# An antibody Fv against the helical face of YmgB/AriR

The surface this binder covers is a mostly helical face of the cyanobacterial biofilm development protein YmgB/AriR, where hydrophobic side chains lie among charged and polar ones, with short strands at one edge.

Target sequence: MAWLTPHKSGIAVQSLVEQIISTGQMSRKDHVQLTSAILSDQRITDGDRQQINRVFDYIQIGRLKLID

Starting Fv: VH: QVQLQQPGAEVVKPGASVRLSCKASGYIFDFFIMNWVKQRPGQGLEWIGNILAIVDNINHNEKFKSKATLTADTSSSTAYMQLSSLTSDDSAVYYCARGLFLRRDYKYWGQGTTLTVSS VL: DVQMTQSPASLSVSVGETVTITCRASENKYAYFAWYQQKQGKSPQLLVYATSNLAAGVPSRFSGSGSGTQYSLKINSLQSEDFGSYYCQHGSFLGSTFGSGTKLEIK

All structures and outcomes here are computed, not measured: each shift in binding reflects how a structure prediction model rates that variant's interface. Binder residues are marked HC (heavy chain) or LC (light chain), unmarked residues belong to the target, and numbering is sequential along each chain.

At the outset, CDR-H1 lies against Arg28, His31 and Leu66, and CDR-H2 follows the helix through Val32, Thr35 and Leu39. CDR-H3 reaches across to Phe56, Asp57 and Gln60. The starting design is the current lead until a variant outranks it.

## CDR-H2 and its neighbors

In round 1, HC Leu52→Asp + HC Leu100→Ile ranks far worse. HC Leu52 originally grazes His31 and Thr35, while HC Leu100 rests on Ile59 and Gln60. The variant has no reliable pose, so we cannot tell whether the new charge or the altered branching is responsible.

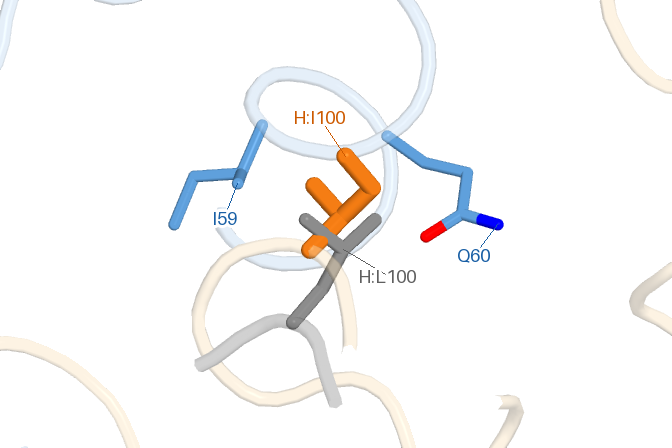
HC Leu100→Ile near Ile59 and Gln60, overlaid on the earlier pose, with the old side chain gray, the new one orange and target residues blue. The close-ups each come from a single predicted structure, whose polar contacts are dashed; the discussion ignores those that don't recur across predictions.

Round 2, HC Leu52→Asn + HC Asn57→Ile, is computed to be strongly unfavorable. Isoleucine might seem a natural partner for Leu39, which HC Asn57 touches, but the model again cannot place the binder with confidence. Both rounds make HC position 52 polar, a possible common cause.

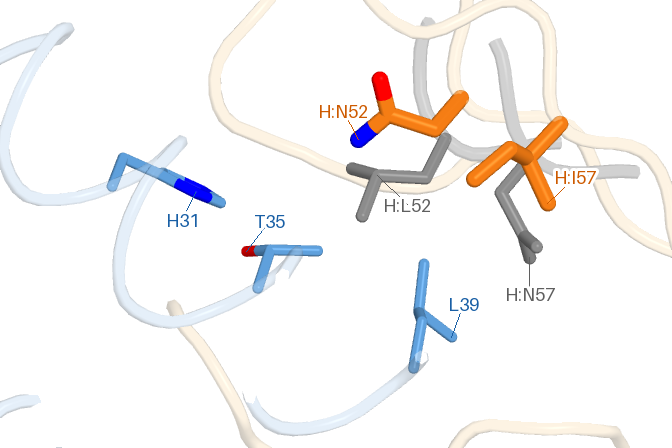
HC Leu52→Asn + HC Asn57→Ile, overlaid on the earlier pose, with His31, Thr35 and Leu39.

## The rim and the tip of CDR-H3

With HC Ile28→Leu + LC Phe93→Tyr, round 3 is expected to give a stronger binder. HC Leu28 keeps isoleucine's contacts with Leu66 and Asp68. LC Tyr93 holds Ile38 and extends to Leu39, while HC Leu102 leaves Ile38. Broader coverage of these hydrophobic residues may help, though neither change is tested alone. Both carry forward in the current lead.

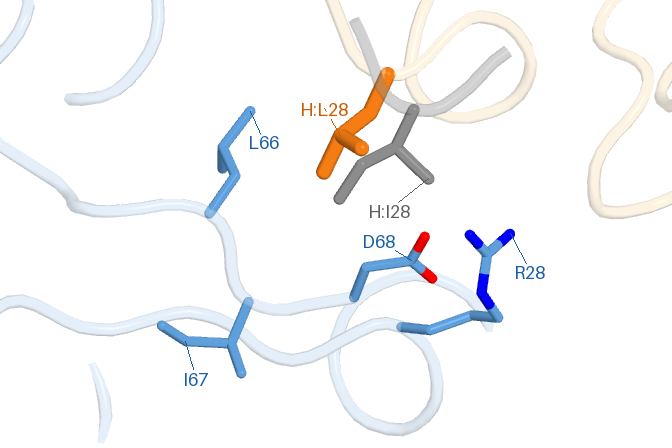
HC Ile28→Leu beside Arg28, Leu66, Ile67 and Asp68.

HC Leu102→Ser, in round 4, ranks much worse. The leucine sits against Ile52 and Asn53, whereas serine only brushes Gln60. HC Leu100 also loses Phe56 and HC Leu28 loses Leu66, and new contacts elsewhere do not compensate. Removing this hydrophobic bulk probably unsettles the binder's seating.

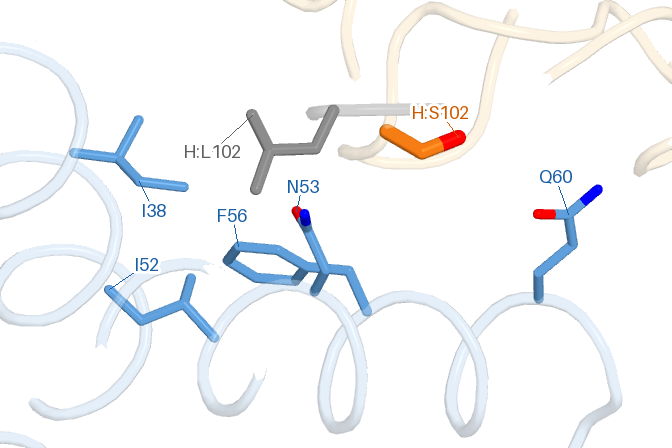
HC Leu102→Ser with Ile38, Ile52, Asn53, Phe56 and Gln60.

Round 5 combines HC Phe31→Ser + HC Leu102→Tyr and is expected to be a far weaker binder. HC Phe31 covers Ser27, Arg28, His31 and Leu66, and makes a backbone hydrogen bond with His31; serine retains only glancing contact. HC Tyr102 adds Ile38 and Phe56 to leucine's partners, so the lost ring is the likelier culprit, although the pair cannot be separated.

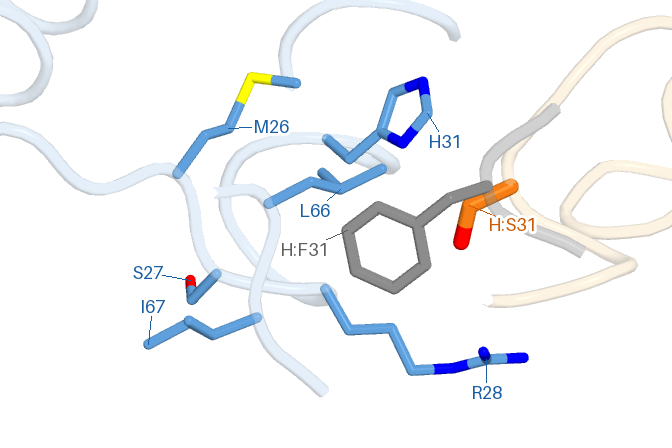
HC Phe31→Ser near Ser27, Arg28, His31 and Leu66.

## Along CDR-H3

Round 6 makes the change HC Gly99→Ser, which is computed to be favorable. Neither residue steadily touches the target, and HC Leu52 loses its packing against His31, so contacts do not explain the gain. Serine may restrain the loop, since it permits fewer backbone conformations than glycine. It joins the current lead.

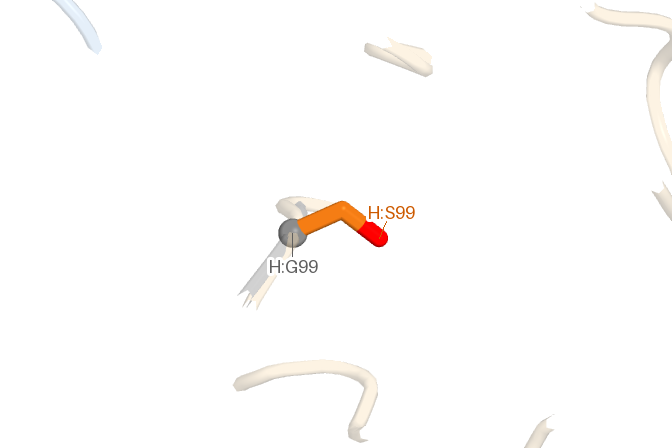
HC Gly99→Ser, with no target residue close enough to draw.

In round 7, HC Leu28→Gln + HC Arg103→Ile ranks far below the current lead. HC Gln28 stays on Leu66 and hydrogen-bonds to its backbone, but gives up Asp68. HC Arg103 forms a salt bridge with Asp57 and leans on Gln60, while isoleucine makes no lasting contact. Losing that charge pair plausibly contributes.

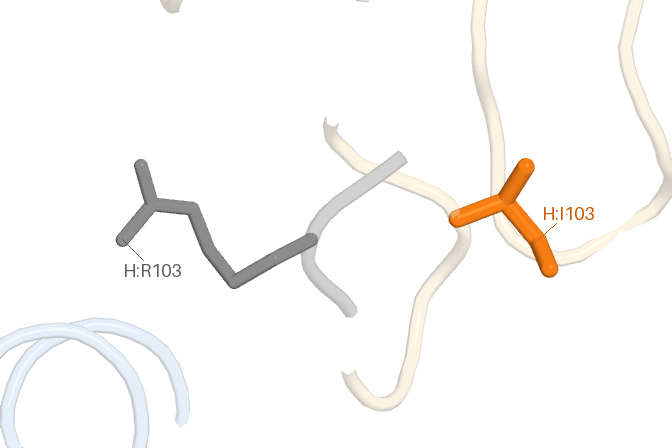
HC Arg103→Ile, with the old binder overlaid on the new pose and no target residue close enough to draw.

HC Leu100→Asn + HC Phe101→Tyr, in round 8, is computed to be highly unfavorable. In the current lead, HC Leu100 covers Phe56, Ile59 and Gln60, and HC Phe101 nestles among Thr35, Ile38, Leu39 and Phe56. Both changes bring polar groups to a largely hydrophobic surface, which may be why no dependable pose emerges.

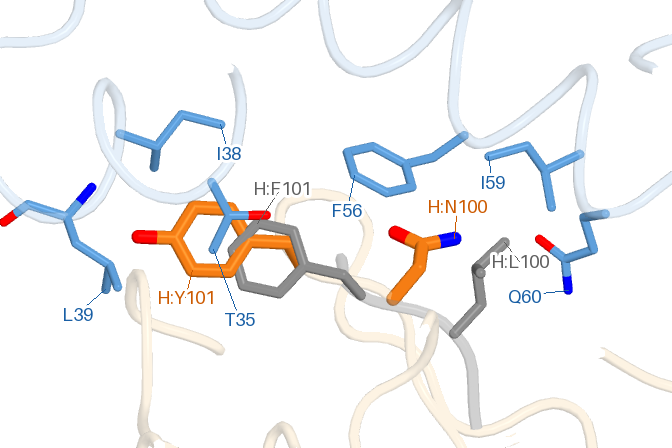
HC Leu100→Asn + HC Phe101→Tyr with Thr35, Ile38, Leu39, Phe56, Ile59 and Gln60.

For round 9, HC Phe101→Met + HC Leu102→Arg is expected to bind much more weakly. Methionine keeps most of the ring's partners but misses Ile38. HC Arg102 leaves Ile52 and pairs with Asp57, while HC Arg103 loses its own bridge to that residue. The new salt bridge therefore merely replaces an old one as hydrophobic packing is lost.

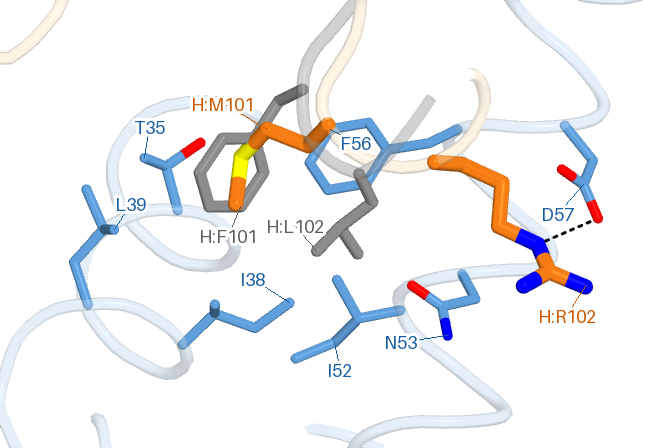
HC Phe101→Met + HC Leu102→Arg with Ile38, Leu39, Ile52, Phe56 and Asp57.

Round 10, HC Arg104→Asn + LC Asn53→Lys, ranks better. Neither position has a steady target contact before or after. Nearby, however, HC Arg103 gains packing against Phe56 and LC Tyr49 reaches Gln60. The benefit appears indirect and cannot be assigned to either change. Both enter the current lead.

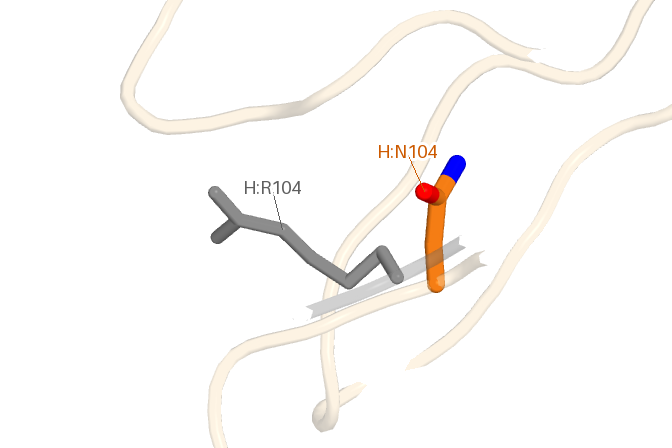
HC Arg104→Asn, with no target residue within drawing range.

## CDR-H1 and CDR-H2 around His31

Round 11 tests HC Leu52→Asp alone, and it is computed to be very unfavorable. The leucine only skims Thr35, yet with aspartate the pose becomes uncertain. Together with rounds 1 and 2, this suggests a need for nonpolar character here, perhaps to support neighboring loops. Light contact does not mean a position is free to change.

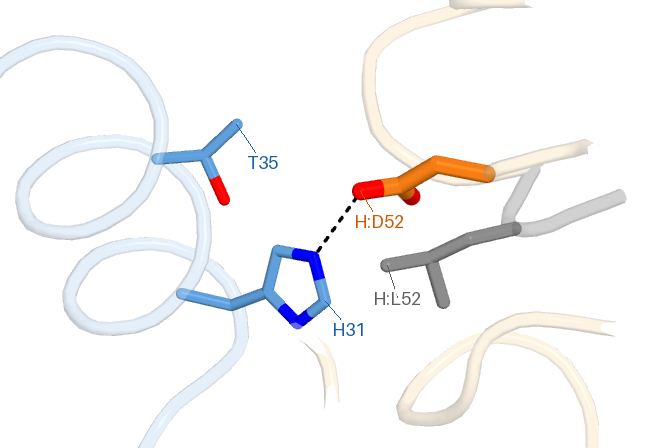
HC Leu52→Asp beside His31 and Thr35.

A far weaker binder is expected from round 12, HC Asp30→Asn + HC Leu102→Phe. Neutral asparagine cannot keep aspartate's salt bridge to Arg28 and makes only slight contacts. HC Phe102 retains Ile52 and Phe56 but trades Asn53 for Ile38, and HC Arg103 loses its packing on Gln60. Either the missing charge or the larger ring could be responsible.

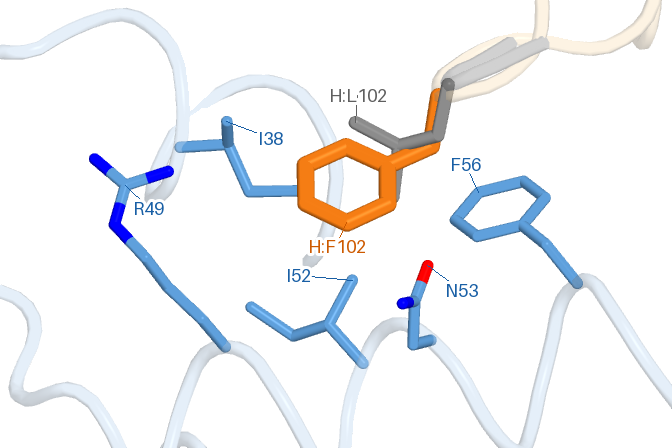
HC Leu102→Phe among Ile38, Arg49, Ile52, Asn53 and Phe56.

HC Phe31→Leu + HC Phe101→Met ranks much worse in round 13. HC Leu31 preserves the packing and backbone hydrogen bond with His31, but lets go of Ser27, Arg28 and Leu66. HC Met101 loses Thr35, and HC Ile54 slips off Arg28 and His31. Hydrophobicity alone seems insufficient to replace both broad, flat rings.

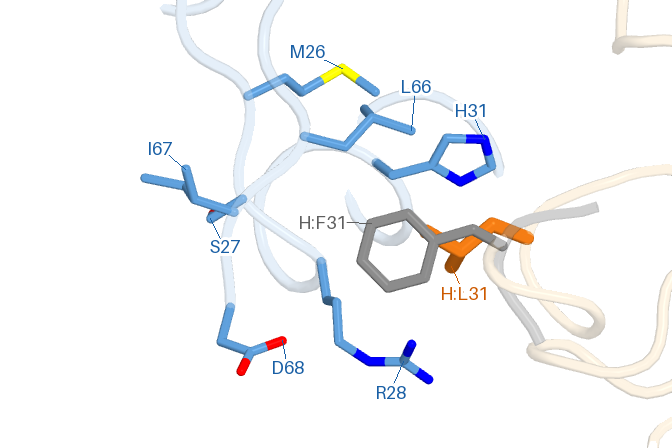
HC Phe31→Leu near Ser27, Arg28, His31 and Leu66.

## The groove beside Phe56

In round 14, HC Phe101→Gly + HC Arg103→Gly is computed to be strongly unfavorable. HC Gly101 hardly reaches Phe56, leaving the ring's other partners behind. HC Gly103 forfeits arginine's hydrogen bonds to Asn53 and Gln60, its packing and its salt bridge. LC Lys53 takes over Asp57, but this apparently cannot offset the missing side chains and a probably floppier loop.

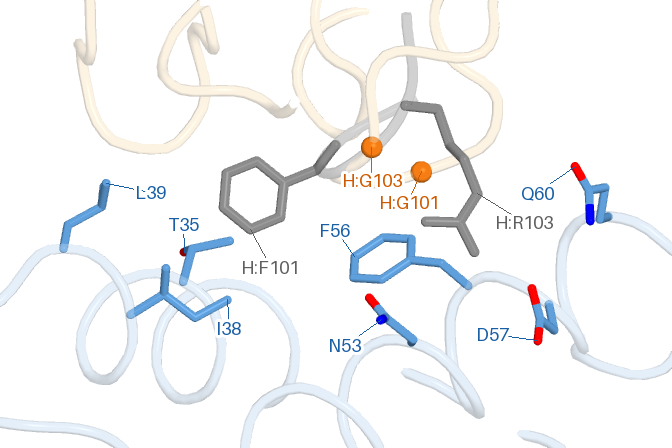
HC Phe101→Gly + HC Arg103→Gly with Ile38, Leu39, Asn53, Phe56, Asp57 and Gln60.

Round 15, HC Phe101→Ser + LC Phe33→Leu, ranks far worse. HC Ser101 touches Phe56 and hydrogen-bonds to His31, but abandons Thr35, Ile38 and Leu39. A hydrogen bond is probably poor compensation for that packing. LC position 33 has no steady target contact with either residue, though an internal effect remains possible.

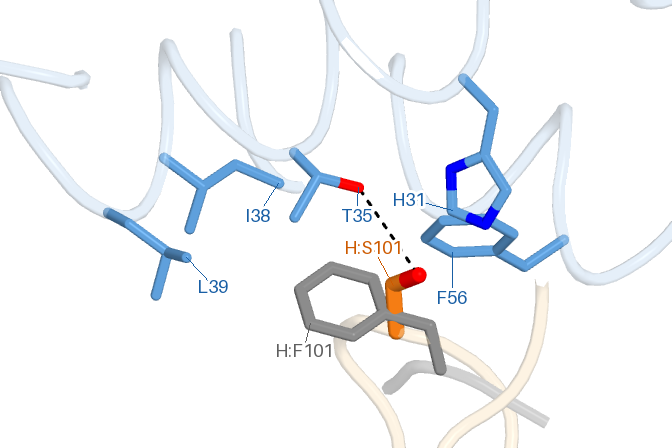
HC Phe101→Ser with His31, Thr35, Ile38, Leu39 and Phe56.

HC Phe101→Tyr on its own, in round 16, is expected to be a much weaker binder. Only a hydroxyl is added, yet the ring loses Ile38, Leu39 and Phe56 and merely grazes Thr35. HC Leu102 also comes away from Ile52, Asn53 and Phe56. The groove seems to fit phenylalanine closely, without room or a partner for the hydroxyl.

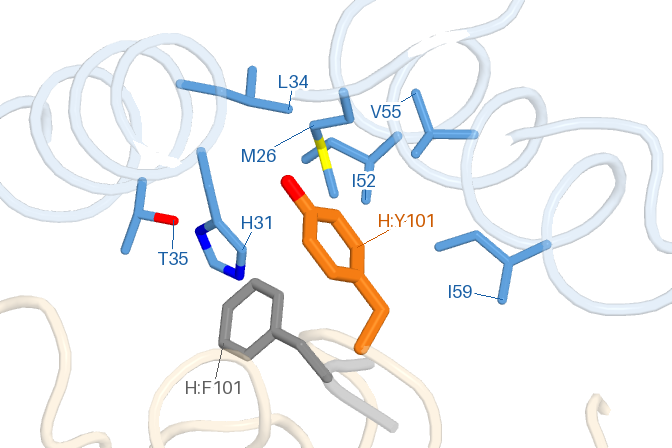
HC Phe101→Tyr with His31, Leu34, Thr35, Ile52, Val55 and Ile59.

Round 17 brings HC Phe101→Ile + HC Leu102→Asp, computed to be highly unfavorable. Isoleucine keeps Ile38, Leu39 and Phe56 but not Thr35. HC Asp102 forms a salt bridge with Arg49 while leaving Ile52 and Asn53. As in round 9, a new charge pair accompanies lost packing and apparently does not repay it.

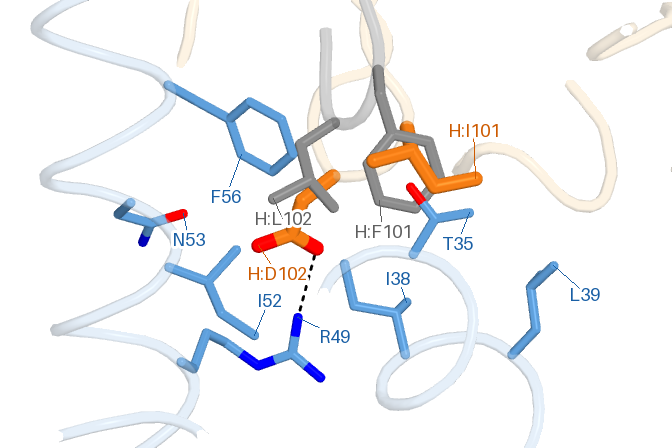
HC Phe101→Ile + HC Leu102→Asp with Thr35, Ile38, Arg49, Ile52, Asn53 and Phe56.

## The whole interface

The best design is the lead from round 10, carrying HC Ile28→Leu + HC Gly99→Ser + HC Arg104→Asn + LC Asn53→Lys + LC Phe93→Tyr. It ranks far better than the start, and its predicted interface is confident.

Final Fv: VH: QVQLQQPGAEVVKPGASVRLSCKASGYLFDFFIMNWVKQRPGQGLEWIGNILAIVDNINHNEKFKSKATLTADTSSSTAYMQLSSLTSDDSAVYYCARSLFLRNDYKYWGQGTTLTVSS VL: DVQMTQSPASLSVSVGETVTITCRASENKYAYFAWYQQKQGKSPQLLVYATSKLAAGVPSRFSGSGSGTQYSLKINSLQSEDFGSYYCQHGSYLGSTFGSGTKLEIK

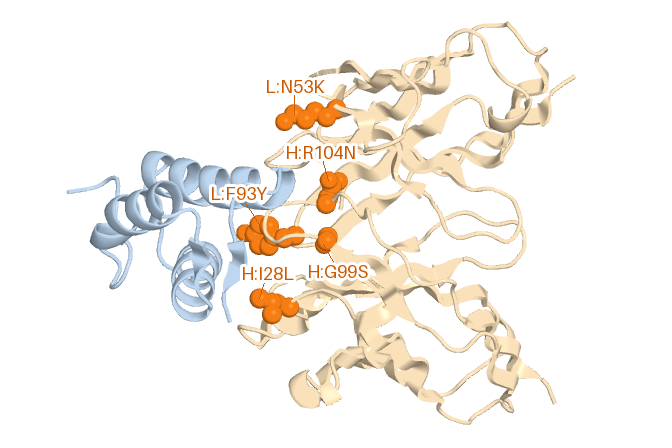
The final complex, with the target pale blue, the binder pale orange and side chains that differ from the start as orange spheres.

## What this target wants

The predictions favor a closely fitted hydrophobic center: phenylalanine at HC 101 against Thr35, Ile38, Leu39 and Phe56, flanked by HC Leu100 on Ile59 and HC Leu102 on Ile52. HC Leu52 should stay nonpolar. Single changes support keeping HC Leu52, HC Phe101 and HC Leu102.

Paired changes, which are less conclusive, favor the HC Phe31 ring between Arg28, His31 and Leu66, and complementary charges on either side, with HC Asp30 facing Arg28 and HC Arg103 facing Asp57.

The predicted gains come from conservative changes at the rim, HC Leu28 with LC Tyr93, and from positions without steady target contact, HC Ser99 and the pair HC Asn104 with LC Lys53. The predictions argue against shrinking the central side chains, adding polar groups to the groove, or trading hydrophobic packing for a new hydrogen bond or salt bridge.